Target, a bacterial SpoU-type tRNA/rRNA methyltransferase domain-containing protein: MKDIVLIAHNIRSTHNVGSLLRTAECLGVNDVYLTGYTPYPKIADDPRLPHLANKIHNQIAKTSLGAEQYLQIIANQSLSGCINVLKRRGYEIVGLEQTNDSIDILDFKPPKALALIVGNERYGIDNDTLKLCDKVIQIPMKGRKESLNVVQATAVALYGISYLKTTFSIPNKA

Starting binder, a 70-residue minibinder: MTEKEKKDLAEKFEKQFKEIVKSYDDIEDIEQRLNFVIMVALIEFEDKDDEPEGEKLAKKAEEYLEKRKQ

Backbone model:
């Protein structure tokens, strides 16, 4: 069984954060890191003013629909610090991004433990963050659109890594 | 939101970005402080249905950070 952690770095939209949390919970992710300027639901010892923390929490909850209650959410920590901890625990750091050197997810062989990084809705994952990744994977597009939005891409990647790569059927030529 | 209100709000946040970059020495501290202000800016522009303007501000803050790293 794959152990997958989600790192959502520099997500702009509270609605996308909530959708990412719901997607992660439904697909068996237990730990979600919300890094950079990503808005996050209320946490213990929250450094934000109470009215701001409550406002952001409520906006995220509109699309998370309570999923945050079943997740371990890590926020208010540096991305590099989070990556260092995860590497020491044996996680491979994998970016989900289209680059010149990215691996087609269909060819990717996932390890038993990985941390998947997804990035900003418009700009994706910045180059400094990509340099911290052990691998970068991409979802090949067959249609006219060049990309999925971050929530859609995350869902496809998590499902592919968690279910399809683990349970891939033997070719049916027999 | 009117164009004047947009401009005034954006100038408020950009002033905070400039002050943070100028006032602190440690790059990681600067980045963390900028990220907090960016989060606030993005929320305020999301509330006003002007997510593109918030995103432009976030990009500017990243540019200020990159200049400071040089």
């Amino acid at each position: 069984m794959k152990d997958i952690v989600l790192i959502a770095h520099n997500i702009r939209s509270t609605h996308n954060v909530g959708s990412l949390l719901r997607t992660a919970e439904c697909l068996g992710v237990n730990d979600v890191y919300l890094t950079g300027y990503t808005p996050y639901p209320k946490i213990a010892d929250d450094p934000r003013l109470p009215h701001l923390a409550n406002k952001i929490h409520n906006q995220i909850a509109k699309t998370s629909l309570g999923a945050e209650q079943y997740l371990q959410i890590i926020a208010n920590q540096s991305l590099s610090g989070c990556i260092n901890v995860l590497k020491r625990r044996g996680y491979e750091i994998v970016g989900l991004e289209q680059t010149n050197d990215s691996i087609d997810i269909l060819d990717f062989k996932p390890p038993k433990a990985l941390a998947l990084i997804v990035g900003n809705e418009r700009y994706g994952i910045d180059n400094d963050t990509l340099k911290l990744c052990d691998k970068v994977i991409q979802i090949p597009m067959k249609g006219r659109k060049e990309s999925l939005n971050v929530v859609q891409a995350t869902a496809v990647a998590l499902y592919g890594i968690s279910y399809l790569k683990t349970t891939f059927s033997i070719p049916n030529k027999a | 939101m009117t164009e004047k209100e947009k401009k005034d709000l954006a100038e408020k946040f950009e002033k905070q970005f400039k002050e943070i970059v100028k006032s602190y020495d440690d790059i990681e501290d600067i980045e963390q402080r900028l990220n907090f202000v960016i989060m606030v800016a993005l929320i305020e522009f999301e509330d006003k249905d002007d997510e593109p303007e918030g995103e432009k501000l976030a990009k500017k803050a990243e540019e200020y950070l990159e200049k400071r790293k040089q």

The site consists mostly of target loops, bearing R12, T14, Y37, P39, Y40, R48, R122 and Y123, with helical K55, I56, Q59 and D128 alongside. The binder meets it with helix 2, helix 3 and the loop between them. None of these binders has been made or assayed, and all structures and binding effects are predictions. Each mutant is built on the baseline, the best design up to that point.

## Mutant 1: Q32H+K59E

Binder Q32, in helix 2, grazes target N76, and K59, in helix 3, rests on target Y123. The model indicates that Q32H+K59E leaves the interface about as strong, so the baseline stays. H32 hydrogen-bonds to target N76 and E59 to target Y123, while binder E55 loses its packing on target R122. These changes may offset one another.

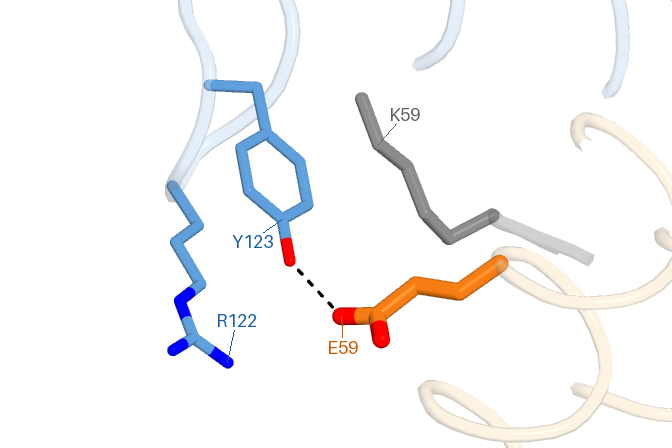
K59E beside target R122 and Y123, with the old side chain gray, the new one orange and target residues blue. Only one of the repeated predictions is pictured each time, with dashes for its possible hydrogen bonds; the description keeps to bonds found in a majority of the models.

## Mutant 2: I43M+E55D

Binder I43, in helix 2, packs against target K55 and I56. Binder E55, in helix 3, contacts target R12, R122 and Y123, forming a salt bridge with R12. The variant is predicted to bind about as well as the baseline and is not adopted. M43 also reaches target Q59, and D55 pairs with both arginines. Lost polar contacts, from binder E46 to target T14 and binder K69 to target D128, may cancel the gains.

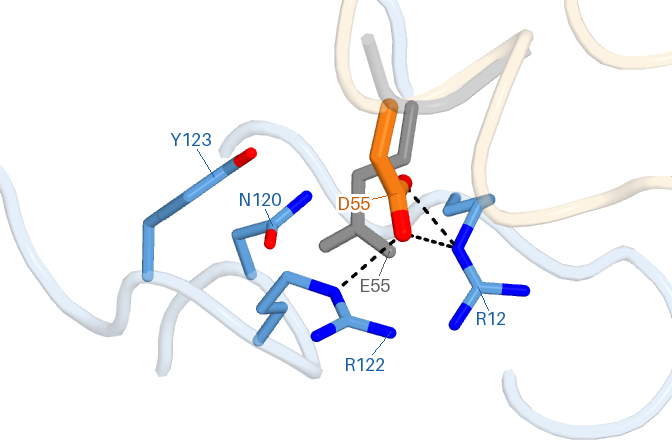
E55D with target R12, N120, R122 and Y123.

## Mutant 3: Q32N+K59Y

Binder Q32 lies at the edge of target N76, and K59 lies against target Y123. The computed effect of Q32N+K59Y is to weaken binding, and the pair is discarded. N32 only brushes target S78, Y59 finds no stable partner, and binder E55 no longer packs on target Y123. Reduced coverage of that ring is a plausible cause.

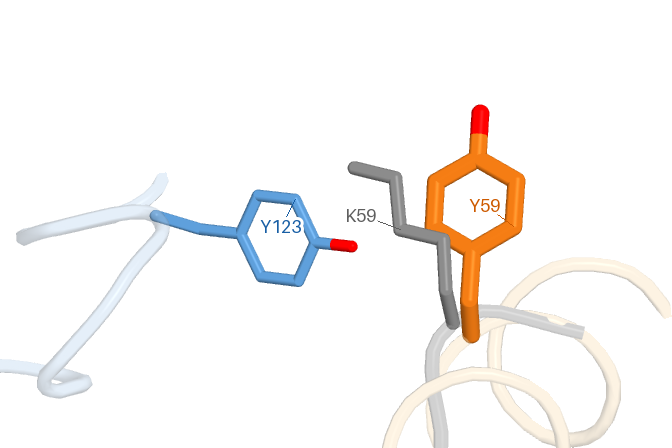
K59Y with target Y123.

## Mutant 4: D47R+E62Q

Binder D47, in the loop, forms a salt bridge with target K55 and a hydrogen bond with target Q59. E62, in helix 3, skims target N10 and Y37. When both replacements enter the baseline, predicted binding falls, and neither is kept. Q62 remains peripheral, but R47 puts a positive charge near target K55, probably turning attraction into repulsion. Binder E46 also loses a hydrogen bond to target T14.

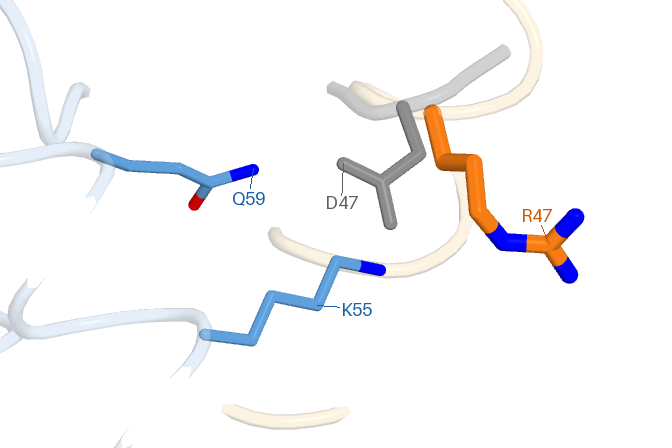
D47R with target K55 and Q59.

## Mutant 5: E46T+D47Y

Binder loop residue E46 hydrogen-bonds to target T14, including its backbone, while D47 engages target K55 and Q59. According to the model, E46T+D47Y greatly weakens the interface, and the baseline stands. The mutant cannot be placed reliably, so its contacts are unknown. Removing two neighboring carboxylates may deprive the loop of its polar anchors.

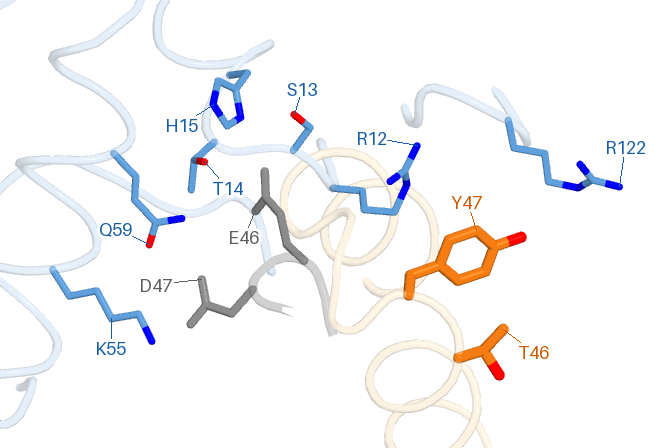
E46T+D47Y laid onto the baseline's pose, with target R12, S13, T14, H15, K55, Q59 and R122.

## Mutant 6: I43T+E51D+E55D+A58V

Binder I43 contacts target K55 and I56, loop residue E51 leans on target R12, and E55 bridges to that arginine. A58, in helix 3, touches target Y37. This variant is a better predicted binder and becomes the baseline. T43 keeps both partners, D55 keeps the salt bridge, and D51 merely grazes target R122, while binder D47 loses its bridge to target K55. The larger V58 may fit more snugly against target Y37, but the contacts do not clearly explain the gain.

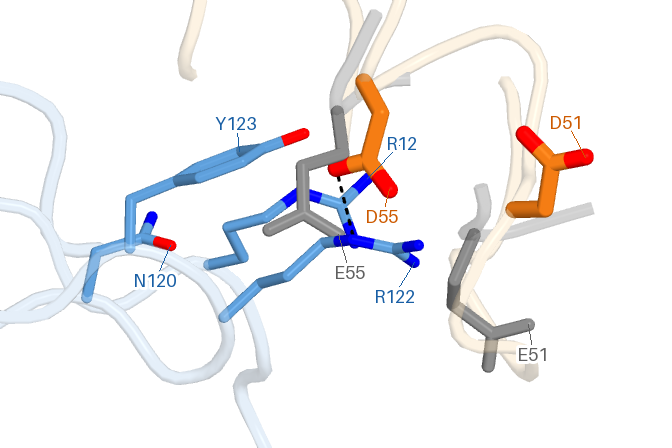
E55D and E51D with target R12, N120, R122 and Y123.

## Mutant 7: F36L+I38L

In binder helix 2, F36 packs against target R48 and I38 against target Y37. The modelled effect of F36L+I38L is to strengthen binding, and both are carried forward. L36 now sits on target P47, and L38 stays on Y37. Binder D50 and D51 gain salt bridges to target R122 and R12, respectively, although binder K59 leaves target Y123. The leucines may jointly seat the helix in a way that helps the acidic loop reach the arginines.

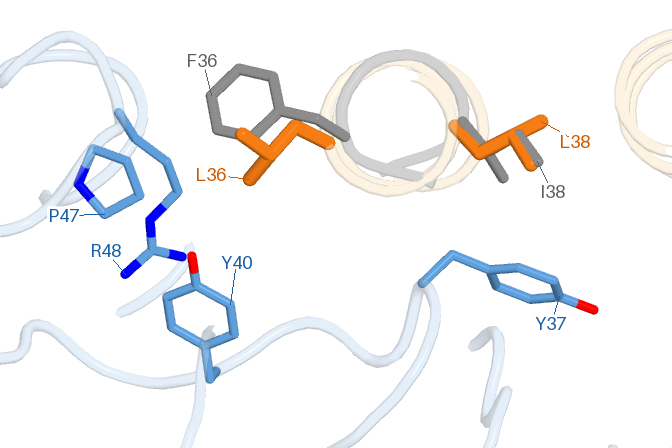
F36L+I38L with target Y37, Y40, P47 and R48.

## Mutant 8: L42N+K59E

Binder L42, in helix 2, touches target R12 and Y37, whereas K59 now has no consistent partner. With L42N+K59E introduced, predicted binding is essentially unchanged, and the baseline is retained. N42 hydrogen-bonds to target R12 and E59 to target Y123. The apparent price is the salt bridges of binder D50 and D51 and the hydrogen bond from binder D55 to target Y123.

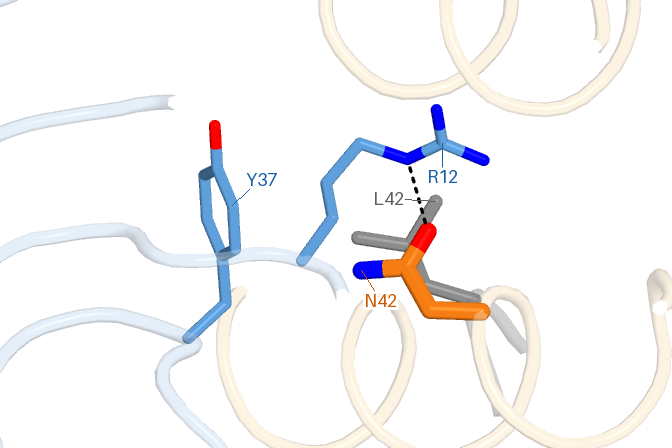
L42N with target R12 and Y37.

## Mutant 9: Q32G+N35W

Binder Q32 skirts target N76, Q77 and S78, and N35, also in helix 2, lies against target G36 and Y37. The model finds that Q32G+N35W weakens the interface severely, so it is set aside. G32 makes no lasting contact, W35 keeps the same partners, and binder E46 loses hydrogen bonds to target S13 and T14. The bulky indole may displace the helix, or glycine may destabilize it.

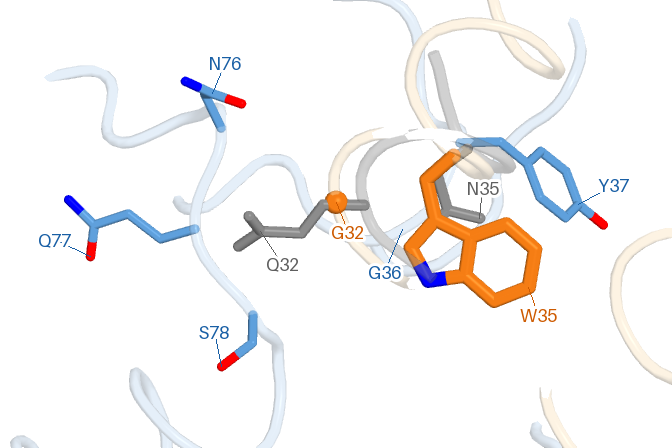
Q32G+N35W with target G36, Y37, N76, Q77 and S78.

## Mutant 10: G54D+D55L

Binder G54 lies just within reach of target R12. D55 now bridges target R12 and R122 and both packs against and hydrogen-bonds to target Y123. The variant is expected to bind far worse than the baseline and is dropped. D54 forms a salt bridge with target R12, but L55 retains only the packing on Y123, and binder D50 parts from target R122. An acid at the adjacent position apparently cannot substitute for one that engages both arginines.

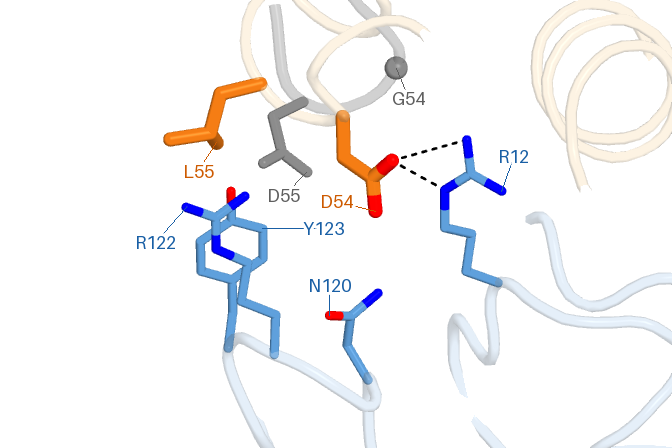
G54D+D55L with target R12, N120, R122 and Y123.

## Mutant 11: L38M+T43D+E46K+D55E

Binder L38 rests on target Y37, and T43 lightly touches target T14, I56 and Q59. Binder E46 hydrogen-bonds to target S13, T14 and H15, and D55 holds the two arginines. Together the replacements sharply reduce predicted binding, and none is kept. The binder shifts on the target. M38 and E55 preserve their main contacts and D43 bridges to target K55, but K46 only grazes target Q59. Loss of the hydrogen bonds at position 46 is a likely contributor, though not isolated here.

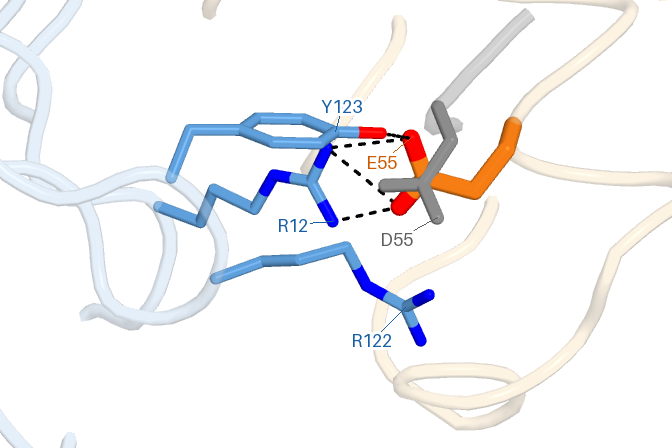
D55E with target R12, R122 and Y123.

## Mutant 12: D55L+V58F

Binder D55 engages target R12, R122 and Y123, and V58 packs against target Y37. When D55L+V58F is introduced, computed binding is much weaker, and the baseline remains. No dependable binding arrangement emerges. Leucine cannot pair with the arginines, and phenylalanine may be too large for the space beside target Y37.

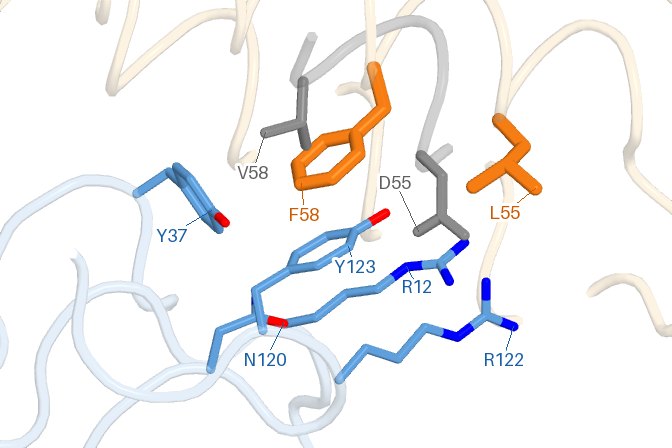
D55L+V58F with target R12, Y37, N120, R122 and Y123.

## Mutant 13: V40E+L42N

In binder helix 2, V40 contacts target L52, and L42 contacts target R12 and Y37. The model predicts that V40E+L42N strengthens the interface, making it the new baseline. E40 still packs on target L52, and N42 hydrogen-bonds to target R12. Binder T43 gains a hydrogen bond to target K55 and binder V58 reaches target R12, while the salt bridges of binder D50 and D51 lapse. Since L42N gives no net gain in mutant 8, E40 may matter, perhaps by complementing this basic surface, but neither replacement is tried alone.

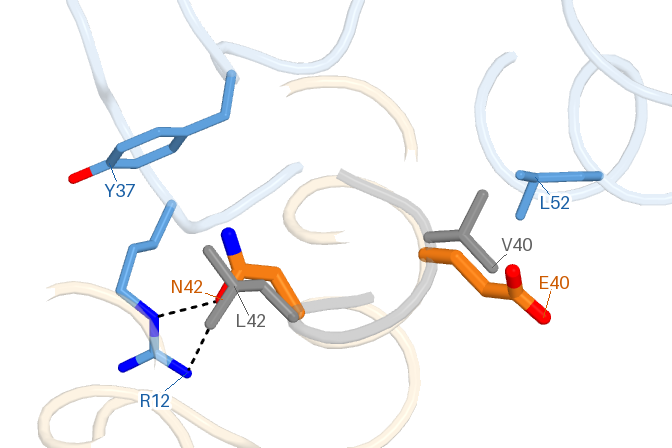
V40E+L42N with target R12, Y37 and L52.

## Mutant 14: N42S+E46L+D55V+K59L

Binder N42 hydrogen-bonds to target R12, which E46 now only brushes. D55 bridges target R12 and R122, and K59 again lies on target Y123. This variant is a far poorer predicted binder than the baseline and is not taken forward. S42 and L46 make only glancing contacts, L59 stays on target Y123, and V55 packs on target R122 and Y123 without salt bridges. Stripping polar partners from the arginines probably accounts for much of the loss.

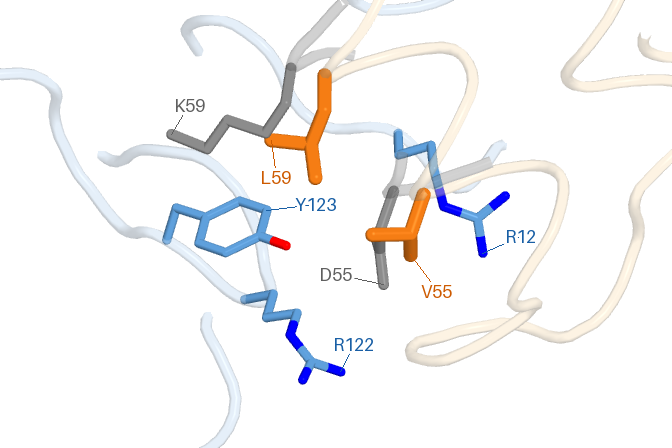
D55V and K59L with target R12, R122 and Y123.

## Mutant 15: E46W+K59R

Binder E46 sits at the margin of target R12, and K59 packs against target Y123. The predicted effect of E46W+K59R is to weaken binding, so the baseline is kept. W46 packs on target R12 and S13 and hydrogen-bonds to S13, but R59 scarcely reaches target Y123. Binder T43 loses its hydrogen bond to target K55 and its packing on target I56. These losses, and a more positive charge near a basic site, may outweigh the added contact.

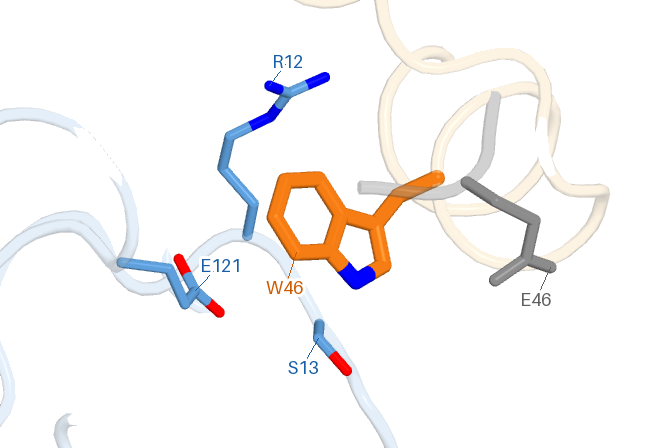
E46W with target R12, S13 and E121.

## Final design

The best design is mutant 13, predicted to bind far better than the start. It carries F36L+I38L+V40E+L42N+I43T+E51D+E55D+A58V.

Final binder: MTEKEKKDLAEKFEKQFKEIVKSYDDIEDIEQRLNLVLMEANTEFEDKDDDPEGDKLVKKAEEYLEKRKQ

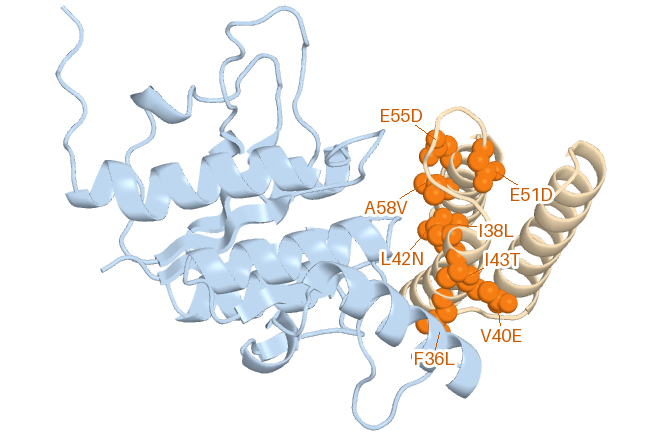
The final complex, with the target pale blue, the binder pale orange and side chains that differ from the start as orange spheres.

The predictions favor acidic and polar groups facing the target's basic residues. Binder D55 pairs with target R12 and R122, N42 hydrogen-bonds to R12, and binder T43 and E44 engage target K55. Moderately sized nonpolar side chains supply much of the packing: binder L38 and V58 on target Y37, L36 on target P47, and M39 on target P39, Y40 and I56. Binder N35 lies against target G36 and Y37, E40 against target L52, and K59 against target Y123.

The predictions disfavor nonpolar residues at binder position 55 and removal of the acids at 46 or 47, even though those two make little contact in the final model. Mutants with large aromatics at 35, 58 or 59 also fare worse. Because every mutant combines replacements, these preferences for single positions remain inferences.